The surface covered by the binder comprised one face of a helix, a short strand and the neighbouring loops of UPF0102 protein AA931_03390, from Bacillota. The target sequence used may represent a single domain of that protein, and the binder was a nanobody (VHH). Every verdict on binding, like every structure, came from computation rather than measurement.

Target sequence: MSKGAYYEEAACQYLTARGLVLLERNYRTQGGEIDLVMRDGATLVFVEVKFRSTLTYGHPLEAVSPVKQRRLKRTALFYLAQTNCCYDAVRFDVLGITKMGQTMKFLWVKGAFE

Starting nanobody: EVQLVESGGGLVQAGESLRLSCAASGSISSYMLIGWYRQPPGKQREGVAAINSLGITNYAESVKGRFAISKANAKNTVYLQMNSLRPEDTAVYYCKVNRINDFYWGQGTQVTVSS

Modelled complex:
Amino acid sequence: MSKGAYYEEAACQYLTARGLVLLERNYRTQGGEIDLVMRDGATLVFVEVKFRSTLTYGHPLEAVSPVKQRRLKRTALFYLAQTNCCYDAVRFDVLGITKMGQTMKFLWVKGAFE
Amino acid sequence: EVQLVESGGGLVQAGESLRLSCAASGSISSYMLIGWYRQPPGKQREGVAAINSLGITNYAESVKGRFAISKANAKNTVYLQMNSLRPEDTAVYYCKVNRINDFYWGQGTQVTVSS
Repeated sequence: MSKGAYYEEAACQYLTARGLVLLERNYRTQGGEIDLVMRDGATLVFVEVKFRSTLTYGHPLEAVSPVKQRRLKRTALFYLAQTNCCYDAVRFDVLGITKMGQTMKFLWVKGAFE
Repeated sequence: EVQLVESGGGLVQAGESLRLSCAASGSISSYMLIGWYRQPPGKQREGVAAINSLGITNYAESVKGRFAISKANAKNTVYLQMNSLRPEDTAVYYCKVNRINDFYWGQGTQVTVSS
């Protein structure tokens, strides 16, 4: 299992424990990828998972650049085209994971950007 | 804030066509999805058709081949062309705009299809 896949699985477990329902992992298009597509009630949630090896680096939220945000939004538009139009809302979340030895620290930012 | 006003509803006979319009106050250029929903008498609201900001469309199975959604960005307007109407298409039709983190509903327009 790649390190990226390991942390995405941890993110999925963390978020499902907090009420989100997984719809799809690693949704890919020619122009981008979304790590997790989830449902929070009637809200369709697109999650970017960020991994950091220590707390000495910057806040995970600060790592999502405007270029990356545009790419995530465009990829989300392709996902929406493949699904029924019944969701009440659309949201982009960031889940930061910092690993220090055997412990993981999670930072979940709902609606991280518009 | 976006306000949505639907128009174009009415009473028609089965087999006829109608064109619904949804006019938005302000720009809808930052939307994720714009869609049409309908609420038949005594039933829950259901999705009918949607168009995203890339122009890609999606339809409920019951209306495929009969209904077509389109938009005119310069007019801030979304259209629903409804052909080959059937009595079961009778409903209040609503427009909805999804942006990131917010959404807006229109007030609805009545479509009644008699046999």

Residues were numbered sequentially along each chain, not by an antibody scheme. In the starting model, the nanobody's CDR2 lay against target helix residues Leu77, Phe78 and Ala81, while CDR3 ran alongside target Asp88 to Phe92. Binder Met32, in CDR1, touched both regions, and framework Tyr37 hydrogen-bonded to the backbone of target Cys85. Each candidate was made from, and compared with, the best design so far, termed the parent sequence.

## Candidate 1: N101K

The CDR3 substitution N101K was predicted to be very harmful. Binder Asn101 had formed a backbone-to-backbone hydrogen bond with target Val90, whereas the lysine variant could not be placed reliably on the target. Since lysine has the same backbone groups, that contact did not explain the result.

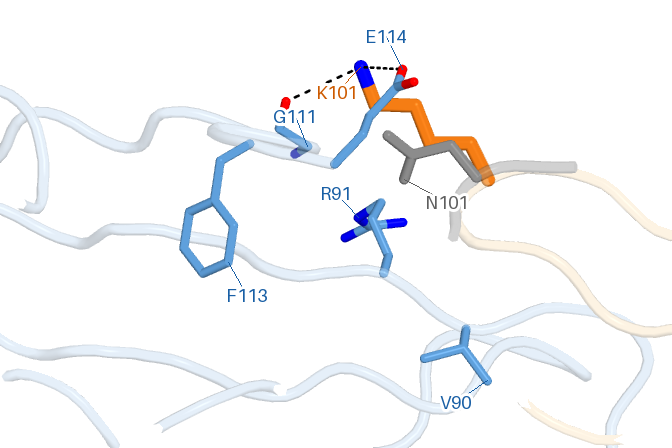
N101K is shown with the old side chain in gray, the new one in orange, and target residues including Val90, Gly111 and Glu114 in blue. The close-ups each come from a single predicted structure, whose polar contacts are dashed; a bond that most other predictions lack is treated as absent in the text.

## Candidate 2: L33A, L54I and N98I

Together, L33A, L54I and N98I made the nanobody more likely to bind, by the model. Binder Ala33 gave up the leucine's contact with target Cys85, and Ile54 rested on target Leu77 and Phe78 as Leu54 had. Binder position 98 exchanged a hydrogen bond to the backbone of target Asp88 for packing against Asp88 and Ala89, while binder Phe103 lost touch with Ala89. A nonpolar side chain may have suited position 98, but no substitution was tested alone. All three entered the parent sequence.

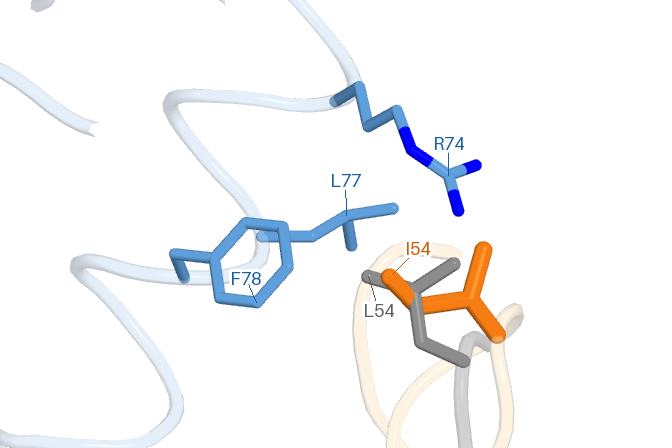
L54I is shown with target Arg74, Leu77 and Phe78.

## Candidate 3: D102T and F103Y

The CDR3 pair D102T and F103Y was predicted to be harmless but no improvement, and was not kept. Binder Asp102 had only grazed target Asp88 and Ala89, and threonine made no lasting contact. Binder Tyr103 preserved the ring's packing on Asp88 and added Ala89, while binder Ile98 reached target Val90. These extra contacts brought no evident advantage.

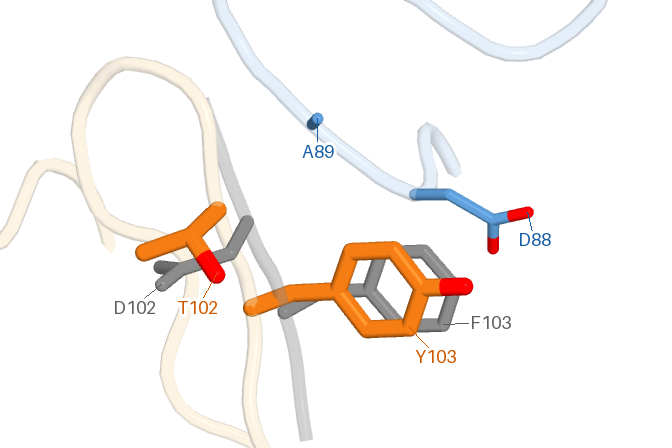
D102T and F103Y are shown with target Asp88 and Ala89.

## Candidate 4: D102R

D102R left predicted binding about the same, and the parent sequence stood. The aspartate's faint contact with target Asp88 and Ala89 gave way to an arginine with no consistent partner. In this background, the side chain was probably too peripheral for a charge reversal to matter.

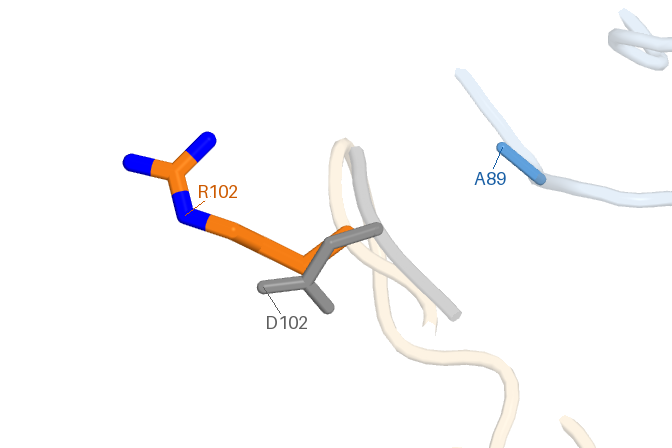
D102R is shown with target Ala89.

## Candidate 5: R99T and N101H

With R99T and N101H, the nanobody was far less likely to bind, by the model. Both original CDR3 residues had made main-chain hydrogen bonds with target Val90, and the variant yielded no trustworthy complex. The loop's pairing with the target strand may have been disturbed, although either substitution could have been responsible.

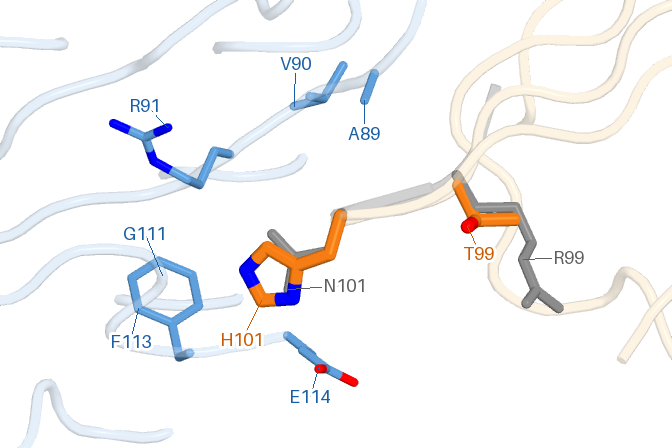
R99T and N101H are shown with target residues including Ala89, Val90 and Glu114.

## Candidate 6: N52F and R99K

Combining N52F with R99K was predicted to be neutral, and neither was retained. Binder Asn52 had touched target Leu77 and hydrogen-bonded to its backbone; phenylalanine instead spread across Leu77, Leu80 and Ala81, and binder Met32 lost its contact with Leu80. Binder Lys99 merely brushed target Val90, where arginine had made a backbone hydrogen bond. New nonpolar packing may have offset these losses.

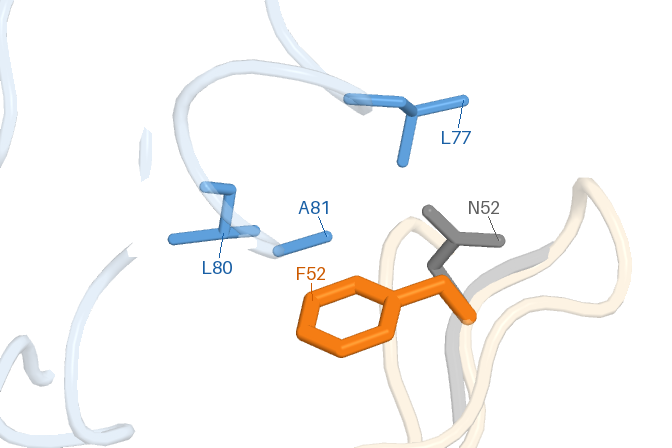
N52F is shown with target Leu77, Leu80 and Ala81.

## Candidate 7: I98Y

I98Y was predicted to be severely harmful. Binder Ile98 had sat against target Asp88 and Ala89, but with tyrosine the model found no convincing arrangement of the two proteins. A plausible inference was that the space beside the target strand could hold a compact side chain but not a long, rigid aromatic one.

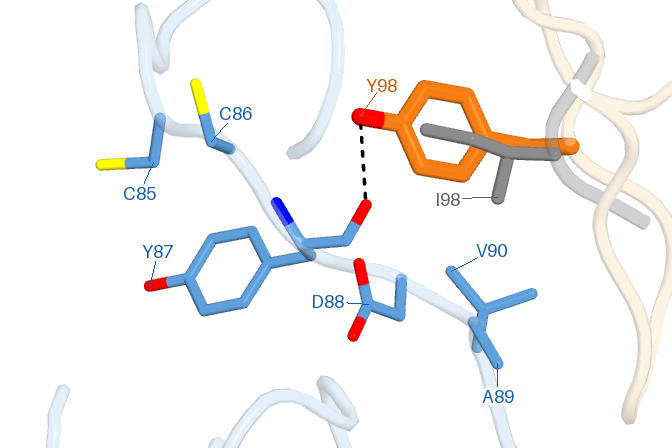
I98Y is shown with the target segment from Cys85 to Val90.

## Candidate 8: I56L

The CDR2 substitution I56L was predicted to be helpful and was carried forward. Both isomers lay against target Phe78 and Ala81, so a change of partners did not account for the gain. Leucine branches farther from the backbone and may have fitted the helix surface more comfortably.

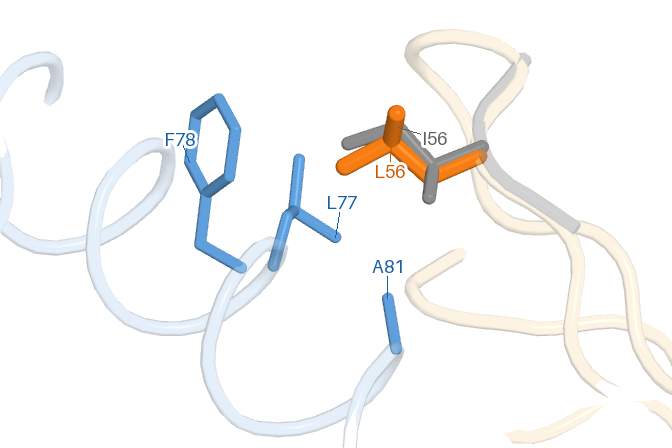
I56L is shown with target Leu77, Phe78 and Ala81.

## Candidate 9: I54Y and I98Y

Introducing I54Y and I98Y made binding much less likely, by the model. In the parent sequence, Ile54 contacted target Arg74, Leu77 and Phe78, and Ile98 contacted target Ala89; the variant had no dependable binding mode. Because I98Y had been damaging alone, this result said little about tyrosine at binder position 54.

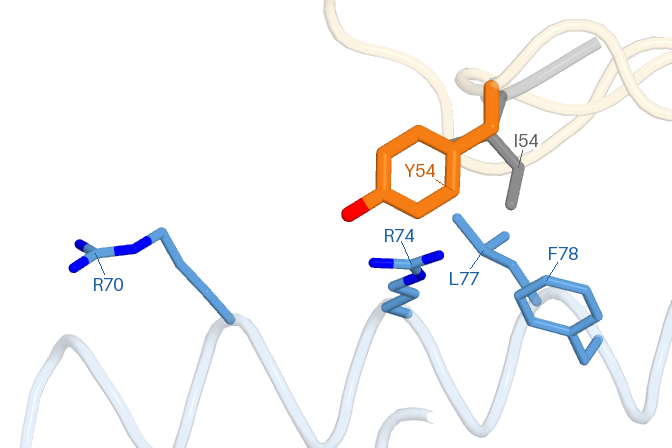
I54Y is shown with target Arg70, Arg74, Leu77 and Phe78.

## Candidate 10: D102Y

D102Y was predicted to be neither helpful nor harmful, and was set aside. The binder residue traded a marginal contact with target Asp88 and Ala89 for an equally marginal one with target Glu114. This again suggested a tolerant position at the rim of the interface.

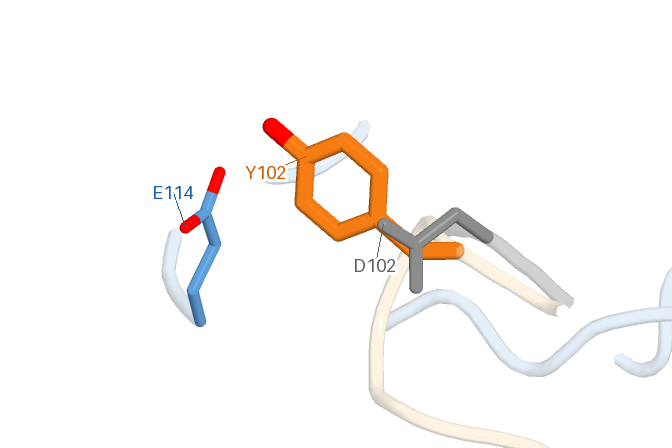
D102Y is shown with target Glu114.

## Candidate 11: I54G

The model judged I54G strongly harmful. Binder Ile54 had covered target Arg74, Leu77 and Phe78, whereas glycine scarcely reached Leu77. A new hydrogen bond from binder Asn58 to the backbone of target Thr83 did not compensate. Removing the side chain probably uncovered a hydrophobic patch on the helix and may also have loosened CDR2.

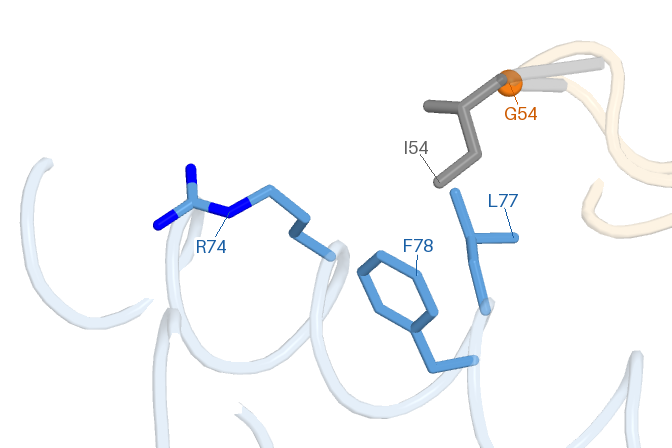
I54G is shown with target Arg74, Leu77 and Phe78.

## Candidate 12: K96R and F103L

K96R and F103L, both in CDR3, were together predicted to be very harmful. Binder Arg96 reproduced the lysine's hydrogen bond to the backbone of target Tyr87, along with its packing and salt bridge with target Asp88. Binder Leu103, like phenylalanine, leaned on Asp88. Elsewhere, binder Asn58 gained a hydrogen bond to the backbone of target Leu80, and binder Ile54 lost target Arg74. Such modest differences did not explain so large a decline.

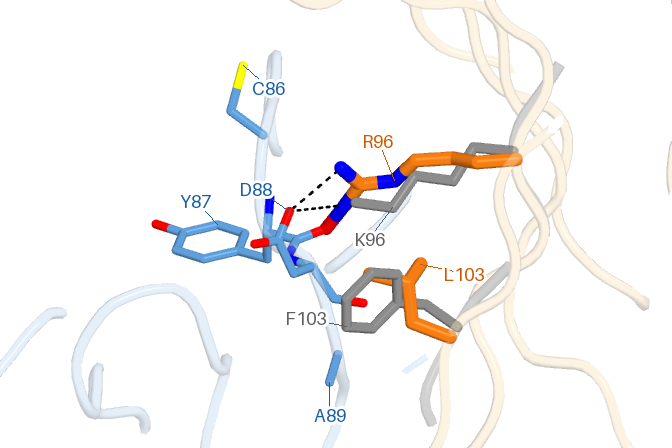
K96R and F103L are shown with target Cys86, Tyr87, Asp88 and Ala89.

## Candidate 13: N52D

N52D left the nanobody far less likely to bind, by the model. Binder Asn52 had packed against target Leu77 and hydrogen-bonded to its backbone, but the aspartate variant could not be positioned with confidence. A charged aspartate cannot donate a side-chain hydrogen bond, yet neither could the phenylalanine tolerated in candidate 6. The likelier cause was therefore a negative charge buried beside nonpolar side chains and backbone carbonyls.

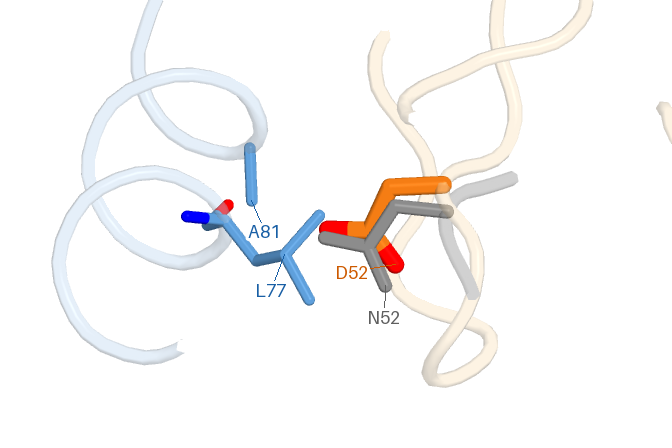
N52D is shown with target Leu77 and Ala81.

## Candidate 14: I54L and I98F

The combination of I54L and I98F was predicted to be harmful. Binder Leu54 kept the contacts with target Arg74, Leu77 and Phe78, but Phe98 lost the packing on target Ala89 and only skimmed Leu80 and Asp88. Binder Asn58 gained contact with target Ala81 and a hydrogen bond to the Thr83 backbone. Given the I98Y result, the aromatic ring was the more probable cause, although it was not isolated.

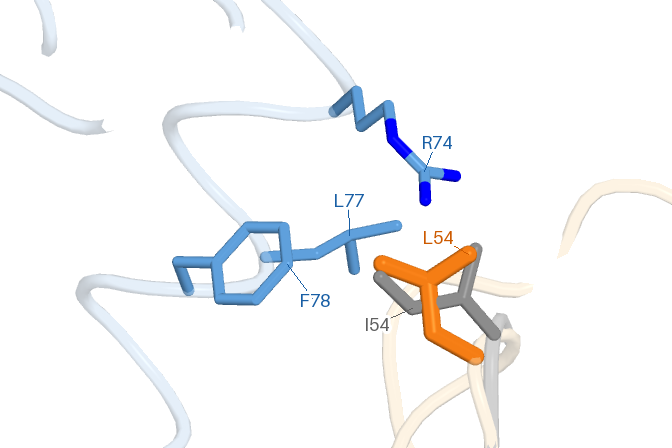
I54L is shown with target Arg74, Leu77 and Phe78.

## Candidate 15: R99G and D102R

R99G with D102R was predicted to be helpful, and both joined the parent sequence. Binder Arg99 had by now been only loosely touching target Ala89 and Val90, whereas glycine made a main-chain hydrogen bond with Val90. Binder Arg102 replaced the aspartate's slight contacts with a salt bridge to target Glu114. Binder Tyr37 also gained packing on target Cys85, and Asn58 bonded to the target Thr83 backbone, while binder Met32 and Ile54 lost target Phe92 and Arg74, respectively.

D102R alone had been neutral in an earlier parent sequence. Glycine may have let the loop settle so that the arginine reached its partner, but R99G was never tested separately.

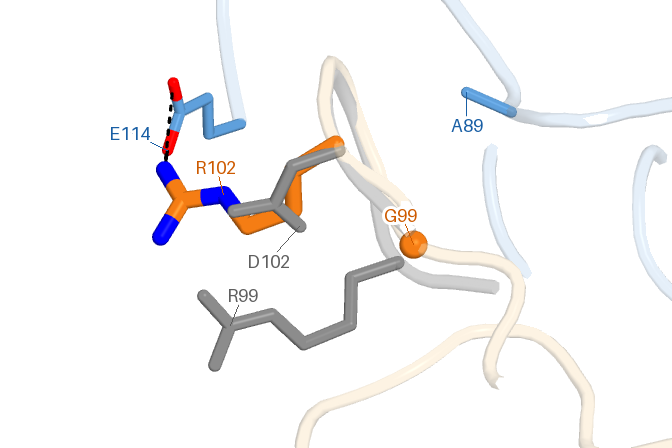
R99G and D102R are shown with target Ala89 and Glu114.

## Candidate 16: S53A, G99K and N101K

With S53A, G99K and N101K, binding became less likely, by the model, and the set was discarded. Binder Ala53 packed against target Leu77, which serine had hardly reached, and binder Met32 regained target Phe92. Binder Lys101 kept the backbone bond to target Val90, added one to the Gly111 backbone, and lay against Gly111 and Glu114, replacing the asparagine's hydrogen bond to Glu114 with a salt bridge. However, binder Lys99 lost the glycine's hydrogen bond with Val90, which may have outweighed these gains.

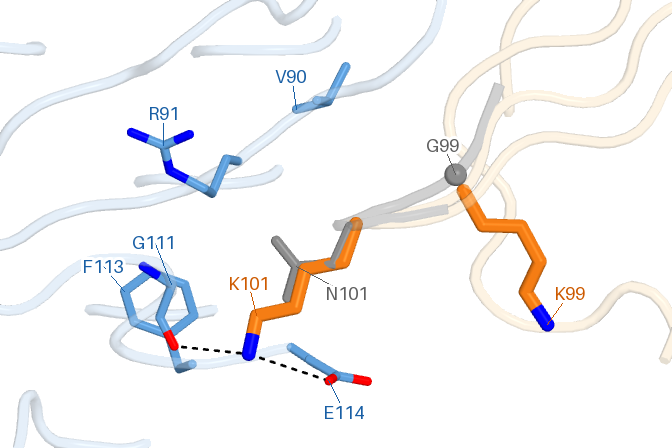
G99K and N101K are shown with target residues including Val90, Gly111 and Glu114.

## Candidate 17: N52V and N101K

Pairing N52V with N101K made the nanobody more likely to bind, by the model, and both were kept. Binder Val52 exchanged the asparagine's contacts with target Leu77 for nonpolar packing on Ala81. Binder Lys101 again retained the backbone bond to target Val90, hydrogen-bonded to the Gly111 backbone and formed a salt bridge with Glu114. Binder Asn58 gained a hydrogen bond to the target Ala81 backbone, while Lys96 lost its packing on target Asp88 but kept the salt bridge.

N101K had been very harmful in the starting model, so its effect appeared to depend on context, possibly on the loop shape permitted by binder Gly99. Its contribution here could not be separated from that of N52V.

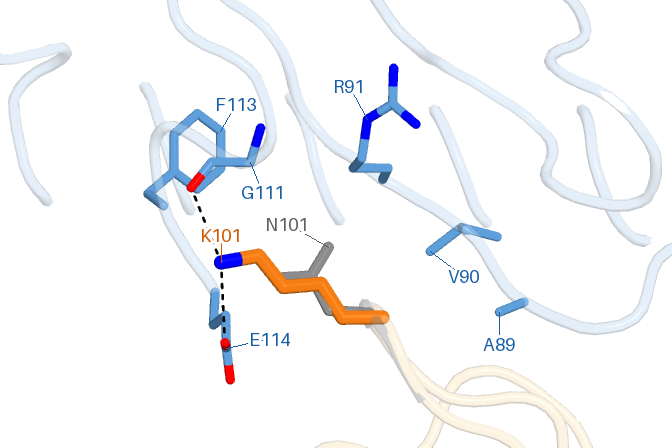
N101K is shown with target residues including Val90, Gly111 and Glu114.

## The resulting design

Candidate 17 was the best design overall and was predicted to be far more likely to bind than the starting nanobody. It carried L33A, N52V, L54I, I56L, N98I, R99G, N101K and D102R.

Final sequence: EVQLVESGGGLVQAGESLRLSCAASGSISSYMAIGWYRQPPGKQREGVAAIVSIGLTNYAESVKGRFAISKANAKNTVYLQMNSLRPEDTAVYYCKVIGIKRFYWGQGTQVTVSS

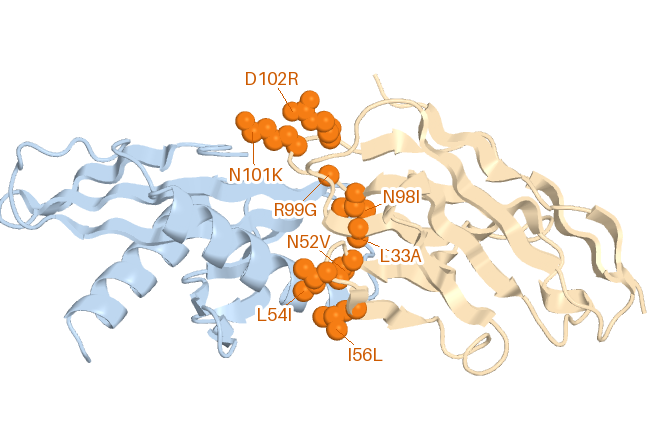
The final complex is shown with the target in pale blue, the binder in pale orange, and side chains that differ from the start as orange spheres.

Against the target helix at Leu77, Phe78 and Ala81, the predictions favored aliphatic side chains in CDR2: isoleucine at 54, leucine at 56 and an uncharged residue such as valine at 52. Along the target strand, they favored a compact nonpolar residue at binder position 98, with Gly99 and residue 101 pairing through their backbones with target Val90. In that glycine-containing loop, binder Lys101 and Arg102 complemented the negative charge of target Glu114. Binder Met32, Tyr37, Ala50, Asn58 and Ile100 also carried the modelled interface, but were never varied.

The predictions argued against a negative charge at binder position 52, glycine at 54 and aromatic rings at 98, and against changing position 101 without glycine at 99. They also favored keeping binder Lys96 and Phe103 beside target Asp88, where even conservative replacements, made together, were very harmful in the model.